Target, a nuclear transport factor 2 family protein from Aquimarina: METQKIITNIKVVQNFLTLQYEGKVEEAFEKYADPNFKWVVSTNNNKELTKAISWAGYEHRGLEGYKKLNELLFGEYEPLEFNTNEFYEVENKVFMIGDFKFKHYTTGKIAESDFVGIFNLKENKITDGQFYENTLAVAAGRTNY

Starting design, a 63-residue minibinder: SSRANLKAFIERARRELEGLSPAELQSTEPTASGISPKFALQMYRFFAFLLKDEDAKAWLRRI

Backbone model:
């Protein structure tokens, strides 16, 4: 009798992150993501948010969009901590609960935030990612006011 | 610039991680820089990918 391994959607998200942290982002996309997957920081279609946080408020699409998002973010914020503390699955969604601490290279301010990452999956592949964070902390960290 | 800051992170992380044992590279305790060795190495790998920095990637193969 042949036993087939079943992967949970939580494990898909965790494996994507593991490959990312191993510097194997192309493999992470090939194995665990839809080629047209979308990432949004906070809420979509929000020009006021984008003015305050240049990588937030709109969709980043595919591998190139994912790279652009992270280049913008980590081009301004030095990552001190990024913790993925809890994972919950409900139907085709994975909820990732965590927190981060980022230090702005120019202002020296530290933006600390809890977050909820929401991933939608179809056929064990990530199709969408949306991160809700303390956008006030991140926006305030970008200026010396 | 964004790329300059990512490159600076890579170079600083390399200096801090150089010579650490495998056990020390797994430490989650922040150093004086405020970043743990484990997390610094994770972000080093990710930034090396984002920048397509072949010298940074070569260093990873040596440790």
């Amino acid at each position: 009798m042949e036993t087939q391994k079943i992967i949970t959607n939580i494990k898909v998200v965790q494996n994507f992150l593991t490959l990312q942290y191993e510097g194997k982002v192309e493999e992470a996309f090939e194995k665990y993501a839809d080629p047209n997957f979308k990432w949004v920081v906070s809420t979509n279609n929000n020009k006021e948010l984008t003015k305050a946080i240049s990588w937030a408020g709109y969709e980043h699409r595919g591998l190139e969009g994912y790279k652009k998002l992270n280049e913008l973010l980590f081009g301004e914020y030095e990552p001190l901590e990024f913790n993925t503390n809890e994972f919950y699955e409900v139907e085709n969604k994975v909820f990732m609960i965590g927190d981060f601490k980022f230090k702005h290279y120019t202002t020296g301010k530290i933006a600390e935030s809890d977050f909820v990452g929401i991933f939608n999956l179809k056929e064990n592949k990530i199709t969408d990612g949306q991160f809700y964070e303390n956008t006030l902390a991140v926006a305030a960290g970008r200026t010396n006011y | 610039s964004s790329r300059a800051n990512l490159k600076a992170f890579i170079e600083r992380a390399r200096r801090e991680l150089e010579g650490l044992s495998p056990a020390e590279l797994q430490s989650t305790e922040p150093t004086a820089s405020g970043i743990s060795p484990k997390f610094a190495l994770q972000m080093y790998r990710f930034f090396a990918f984002l920048l397509k920095d072949e010298d940074a990637k070569a260093w990873l193969r040596r440790i």

The site spans helices and strands of the target. Its helical part includes Gln20, Tyr21, Glu22, Val25 and Glu26, together with Lys67, Asn70, Glu71, Phe74 and Gly75. Beside these runs a strand from Glu78 to Phe82, with Tyr105 in a nearby loop. The binder's first helix meets this surface through Asn5, Leu6, Phe9 and Arg12, and a loop contributes Ile35. Its third helix presents Phe39, Gln42, Met43, Arg45, Phe46, Phe47, Phe49 and Leu50. All structures and outcomes here are computed, and none has been checked by experiment. Each step is compared with the parent sequence, meaning the best design up to that point.

The first step, Glu16Leu in the binder's first helix, is predicted to strengthen binding. Neither side chain holds a steady contact with the target, and the binder's Ile35 loses its packing against the target's Glu78, so the contacts do not explain the gain. Leucine may act indirectly, by stabilizing the binder's own fold. The variant becomes the parent sequence.

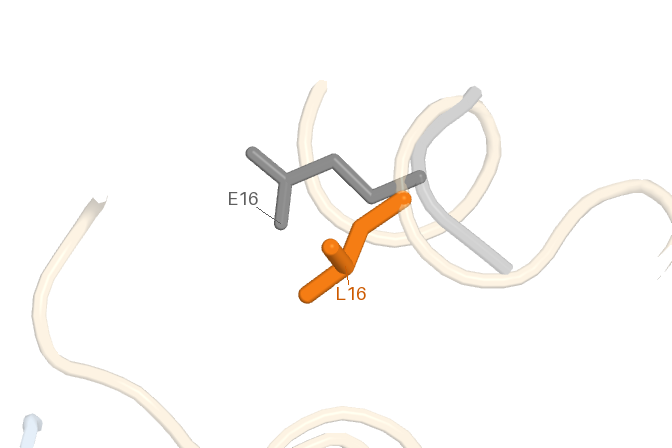
Glu16Leu, with the old side chain in gray and the new in orange; target residues, blue in the close-ups, are too distant to appear here. Only one of the repeated predictions is pictured each time, with dashes for its possible hydrogen bonds; the text follows the consensus of the predictions, so the two can differ.

Phe9Ile, in the same helix, is strongly disfavored by the calculation. The parent's phenylalanine lies against the target's Glu78 and Pro79, whereas the variant cannot be placed on the target with confidence. Aromatic faces stack well on proline rings, and the shorter, branched isoleucine probably cannot supply that surface. Phe9 stays.

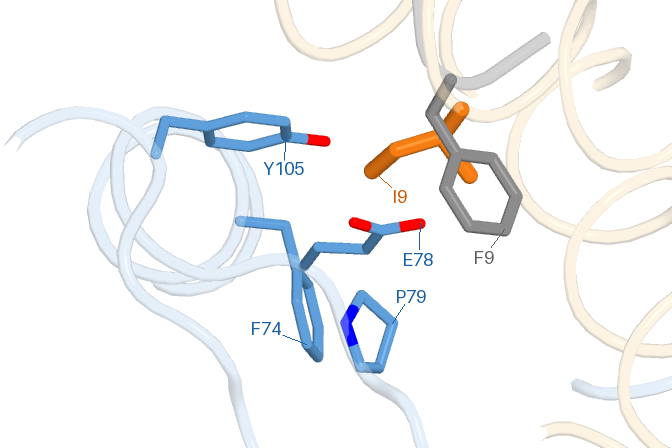
Phe9Ile beside the target's Phe74, Glu78, Pro79 and Tyr105.

In the binder's loop, Ile35Leu leaves predicted binding essentially unchanged. Both isomers pack against the target's Leu80, suggesting that this hydrophobic contact is indifferent to where the side chain branches. The parent keeps isoleucine.

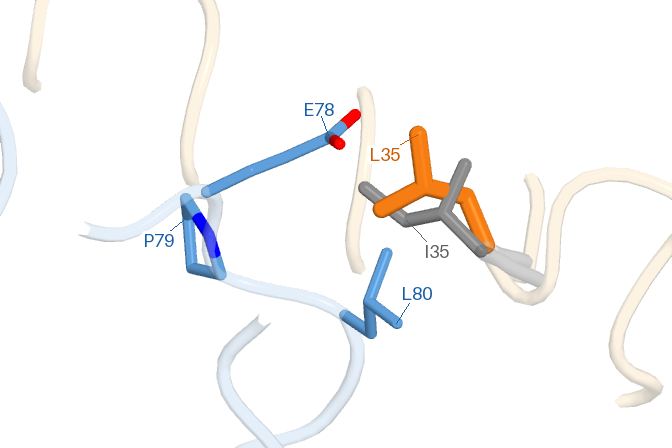
Ile35Leu with the target's Glu78, Pro79 and Leu80.

Arg12His is predicted to weaken binding severely. Arginine reaches from the first helix to form a salt bridge with the target's Glu78, and with histidine no reliable complex emerges. Histidine is shorter and mostly uncharged at neutral pH, so it probably cannot sustain the ion pair. The substitution is dropped.

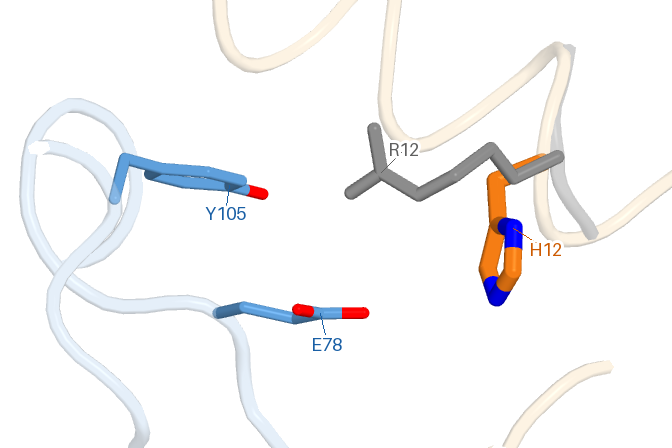
Arg12His near the target's Glu78 and Tyr105, with the variant laid onto the parent's pose.

The calculation strongly disfavors Leu50Trp, in the third helix. Leucine rests on the target's Lys67 and Asn70, while tryptophan shifts to Asn70 and Glu71. The binder's Ser2 gains a hydrogen bond to the backbone of the target's Glu71, but binder residues Arg45, Phe46 and Phe49 lose their hold on the target's Tyr21, Asn70 and Val25, respectively. Losses spread along the helix suggest that the bulky indole pushes it out of place. Leucine is retained.

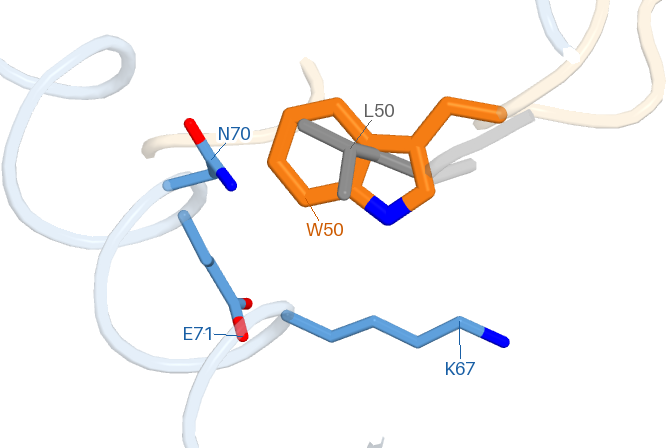
Leu50Trp against the target's Lys67, Asn70 and Glu71.

With Met43Ile, predicted binding falls sharply. Methionine extends from the third helix to the target's Tyr21, Phe74 and Pro79, and the isoleucine variant has no dependable binding geometry. A long, flexible chain can mold itself among these rings, which a side chain branched close to the backbone is unlikely to do. Met43 remains.

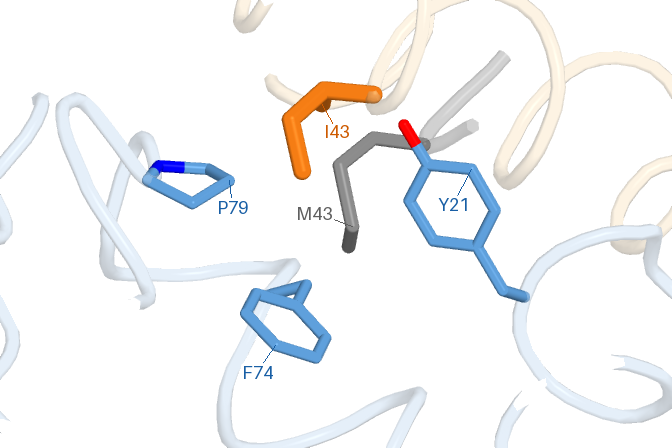
Met43Ile among the target's Tyr21, Phe74 and Pro79.

Arg12Leu is heavily disfavored by the calculation. Leucine has no charge to offer the target's Glu78, the partner of the parent's arginine, and the placement of the binder becomes uncertain. Since leucine suits helices well, this result and the histidine result both point to the missing salt bridge as the likely cause. Arginine is kept.

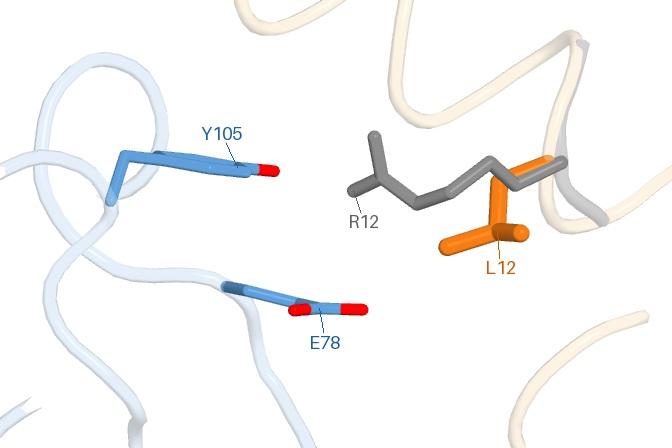
Arg12Leu superposed on the parent's pose, with the target's Glu78 and Tyr105.

Phe47Tyr makes no appreciable difference to predicted binding. The ring packs on the target's Phe74 and Pro79 with or without the hydroxyl, although the binder's Phe49 slips away from the target's Gly23. There appears to be room for the extra polar group but no reward for it, and the parent sequence stands.

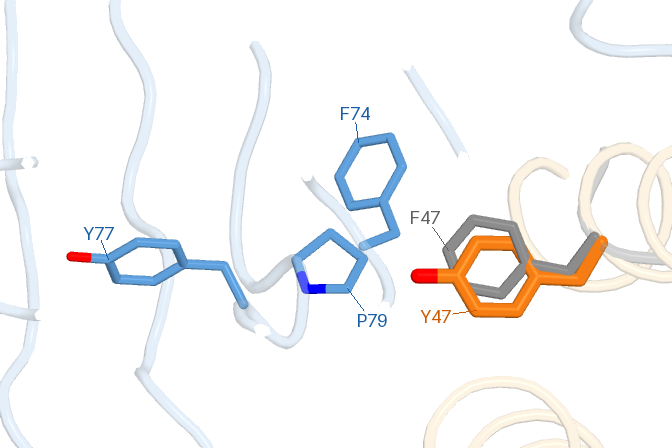
Phe47Tyr next to the target's Phe74, Tyr77 and Pro79.

A large loss of binding is predicted for Phe49Pro. Phenylalanine covers the target's Gly23, Val25, Glu26 and Lys67, of which proline reaches only Gly23. The binder's Phe46 and Leu50 also part from the target's Val25 and Asn70, respectively. The binder's Ser2 now touches the target's Gly75, and the binder's Lys52 is no longer near the like charge of the target's Lys67, but these changes do not compensate. Proline removes a broad nonpolar surface and lacks the amide hydrogen that a helix needs, and either could account for the result. Phe49 stays.

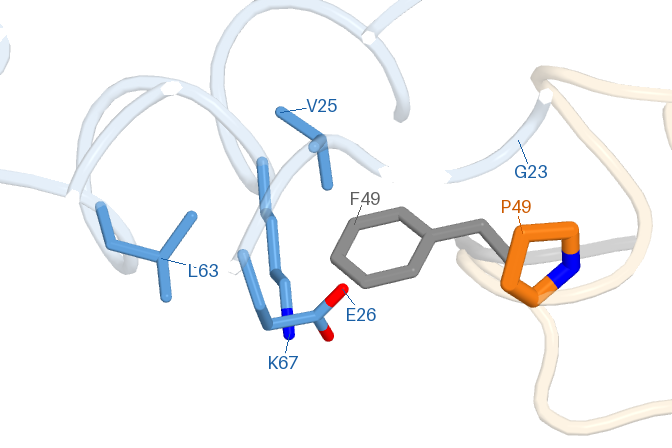
Phe49Pro with the target's Gly23, Val25, Glu26 and Lys67.

Leu50Phe is predicted to weaken binding greatly. In place of leucine's fit against the target's Lys67 and Asn70, the calculation finds no convincing arrangement of the two proteins. Read alongside tryptophan, this suggests that a large, rigid ring fits poorly here, however hydrophobic it is. The variant is set aside.

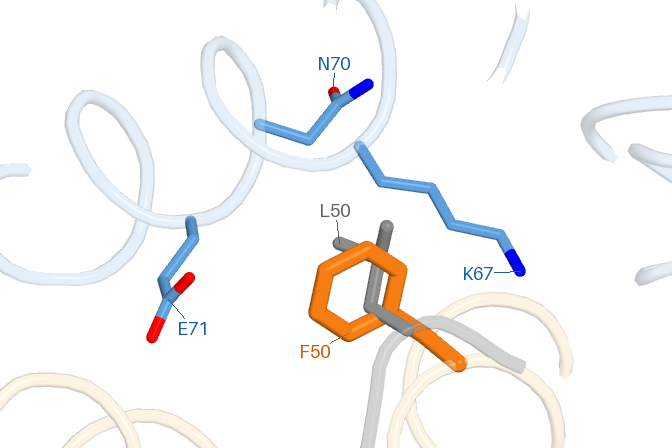
Leu50Phe facing the target's Lys67, Asn70 and Glu71.

The calculation is indifferent to Arg45Tyr. Arginine packs on the target's Tyr21 and Glu22, and tyrosine keeps only the Glu22 contact. Unlike Arg12, this arginine forms no salt bridge in the parent, which may be why its charge is dispensable. The parent is unchanged.

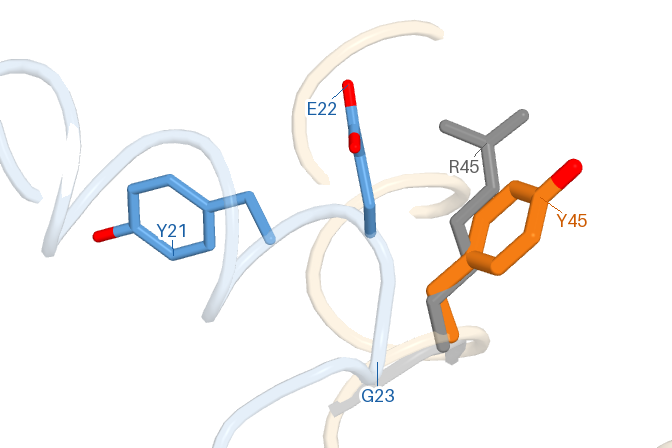
Arg45Tyr alongside the target's Tyr21, Glu22 and Gly23.

Phe39Leu, in the third helix, is favored by the calculation. Phenylalanine spreads over the target's strand from Pro79 to Phe82, while leucine packs only on Glu81. The reduced contact does not itself explain an improvement, though a compact nonpolar group may sit more comfortably against the strand than a ring does. This variant, carrying both Leu16 and Leu39, is the new parent sequence.

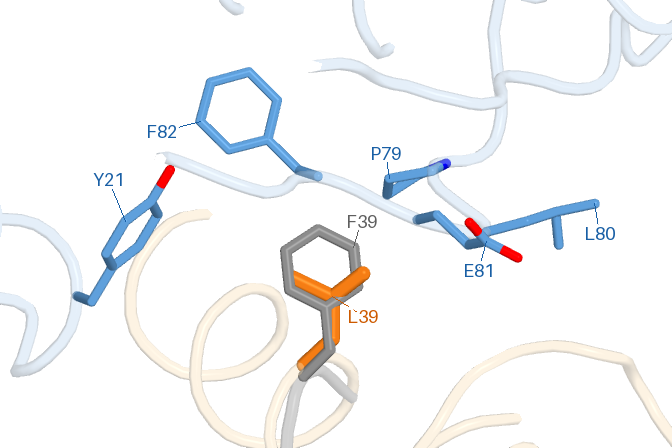
Phe39Leu with the target's Tyr21 and the strand from Pro79 to Phe82.

Arg3Lys is neutral for predicted binding. In the current parent, Arg3 forms a salt bridge with the target's Glu71, whereas lysine makes no lasting contact. An ion pair so near the binder's terminus may be exposed to water and worth little. Arg3 is left in place.

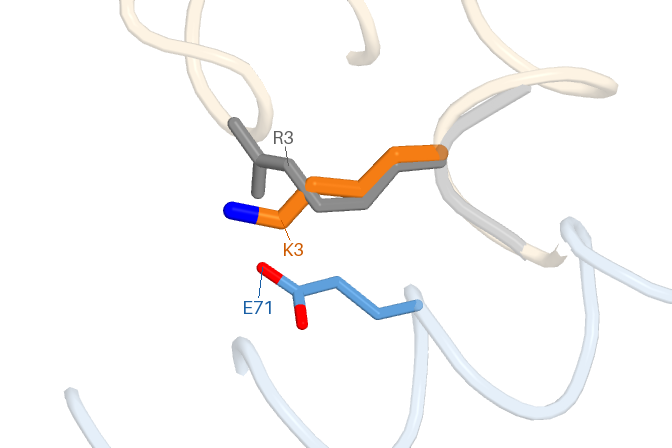
Arg3Lys and the target's Glu71.

Leu39His is predicted to weaken binding substantially. Histidine keeps leucine's packing on the target's Glu81 and adds a hydrogen bond to the backbone of Pro79, while the binder's Met43 loses touch with the target's Tyr21. The new bond may not repay the cost of stripping water from a polar ring. Leucine, preferred to both rings tried here, is carried forward.

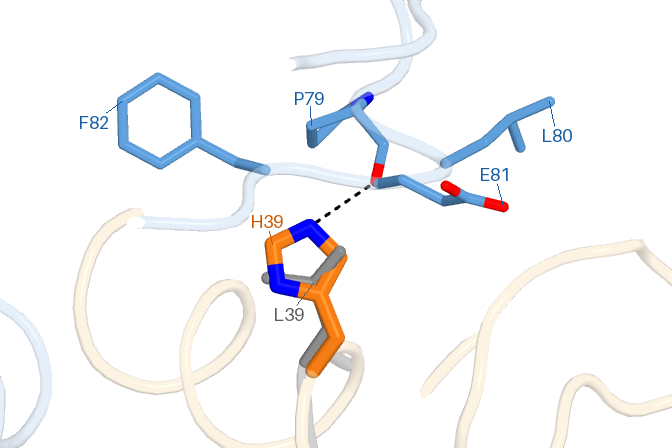
Leu39His beside the target's Pro79, Leu80, Glu81 and Phe82.

The calculation disfavors Phe46Tyr. Both rings pack on the target's Gln20, Val25 and Asn70, and the hydroxyl adds a hydrogen bond to Asn70. The binder's Met43 again separates from the target's Tyr21. The hydroxyl may be awkward to bury here, costing more than its bond returns, and the parent keeps phenylalanine.

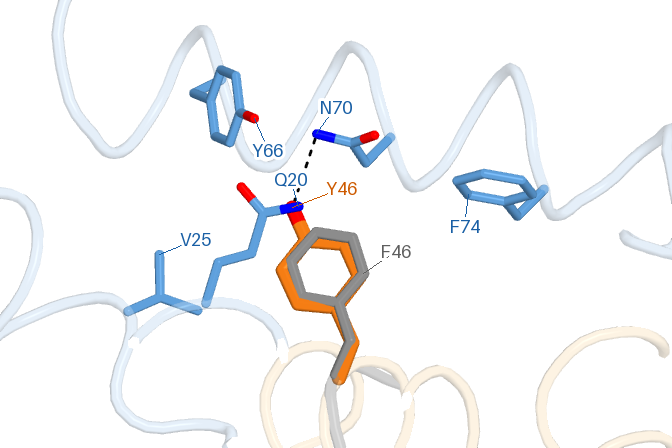
Phe46Tyr amid the target's Gln20, Val25, Tyr66, Asn70 and Phe74.

Phe46Ile leaves predicted binding about where it was. Isoleucine keeps the target's Gln20 and trades Val25 and Asn70 for Tyr21. Around it, the binder's Arg12 gains a hydrogen bond to the target's Tyr105, Leu39 reaches the target's Leu80, and Arg45 exchanges packing on the target's Tyr21 for a hydrogen bond to its backbone. The binder's Met43 and Phe47 lose the target's Tyr21 and Pro79, respectively. Gains and losses seem to balance, so position 46 need not be aromatic, and losing the Met43 contact with Tyr21 is not always costly. The substitution is not adopted.

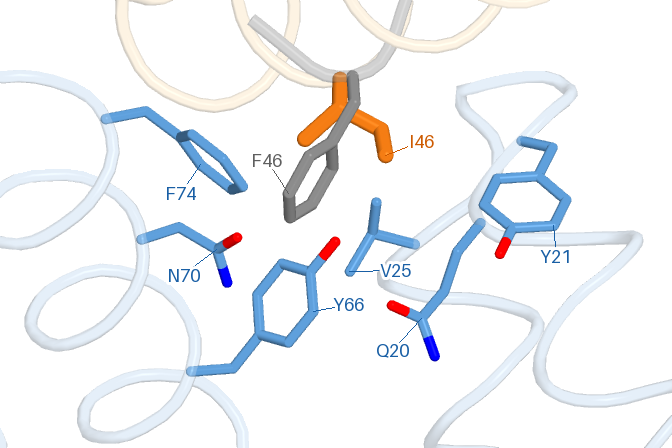
Phe46Ile with the target's Gln20, Tyr21, Val25, Asn70 and Phe74.

Leu6Met is neither favored nor disfavored by the calculation. Methionine preserves leucine's packing on the target's Glu71 and Phe74 but not on Gly75, where the binder's Ser2 moves in and Asn5 loses its packing. Either aliphatic chain appears adequate, and leucine stays.

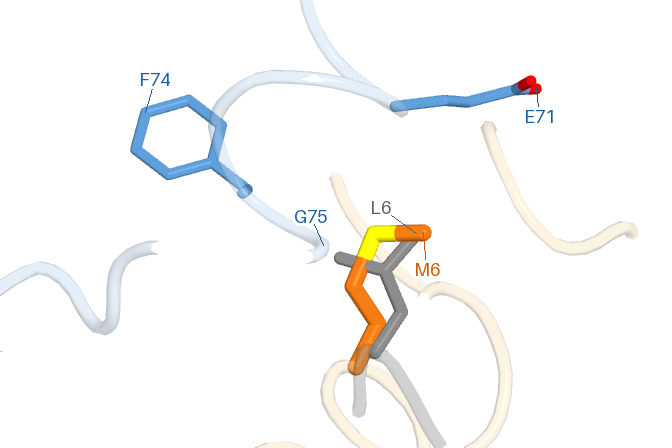
Leu6Met against the target's Glu71, Phe74 and Gly75.

Weaker binding is predicted for Leu50His. Leucine in this parent packs on the target's Lys67, Asn70 and Glu71, while histidine packs on Lys67 and hydrogen-bonds to Glu71. The binder's Ser2 and Arg3 gain packing on the target's Glu71, and Leu39 on its Pro79, but Arg45, Phe47 and Phe49 let go of the target's Tyr21, Pro79 and Val25, respectively. The ring seems to unseat the helix, with its smaller size or its hydrogen bond perhaps making the penalty milder than for the larger aromatics. Leu50 is retained.

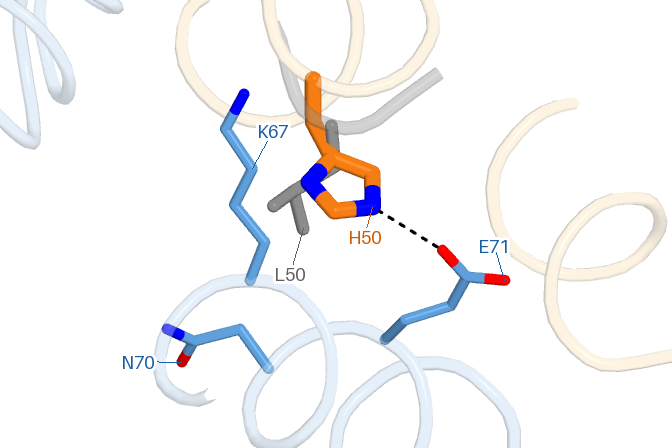
Leu50His near the target's Lys67, Asn70 and Glu71.

Leu50Asp is strongly disfavored by the calculation, which yields no trustworthy pose. Although the target's Lys67 could in principle pair with a carboxylate, its Glu71 would repel one, and aspartate forfeits leucine's nonpolar packing along these residues and Asn70. The parent sequence again stands.

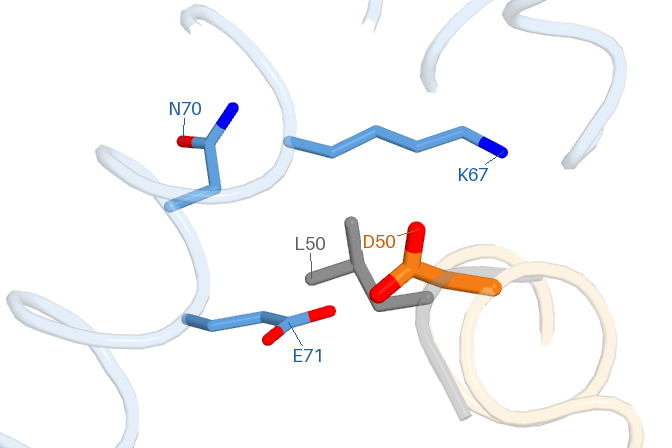
Leu50Asp with the target's Lys67, Asn70 and Glu71.

The best design overall carries Glu16Leu and Phe39Leu, has a confidently modelled interface, and is predicted to bind more strongly than the starting design: SSRANLKAFIERARRLLEGLSPAELQSTEPTASGISPKLALQMYRFFAFLLKDEDAKAWLRRI

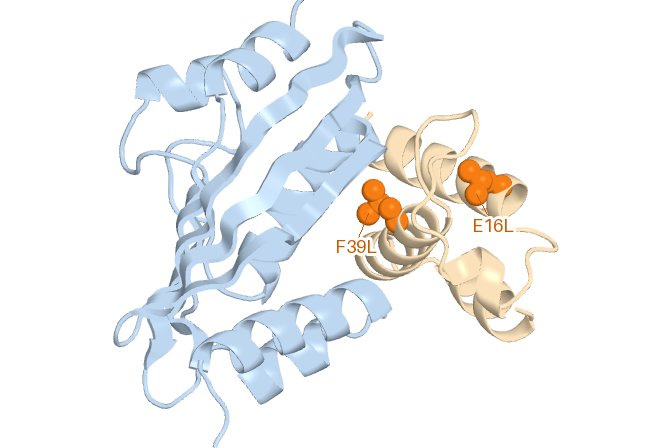
The final complex, with the target in pale blue, the binder in pale orange and the side chains that differ from the start as orange spheres.

On this target, the predictions favor a largely nonpolar binder face secured by a well-placed charge. The interface appears to rest on an aromatic ring at binder position 9 over the target's Pro79, arginine at 12 paired with the target's Glu78, and a flexible methionine at 43 among the target's Tyr21, Phe74 and Pro79. Phenylalanine at 49 covers the target's Val25, Glu26 and Lys67, though it is compared only with proline. At 50, leucine is preferred to every alternative tried, probably because the target's polar Lys67, Asn70 and Glu71 offer it their carbon stems. Leucine is also favored at 39, against the target's Glu81, and at 16, away from the interface.

Binder positions 3, 6, 35, 45 and 47 accept the replacements tried with little predicted effect, and 46 takes either phenylalanine or isoleucine. The calculations argue against isoleucine at 9 or 43, loss of the charge at 12, proline at 49, and rings or an acid at 50. They also disfavor the polar substitutions tried at 39, 46 and 50, even where these form a new hydrogen bond to the target.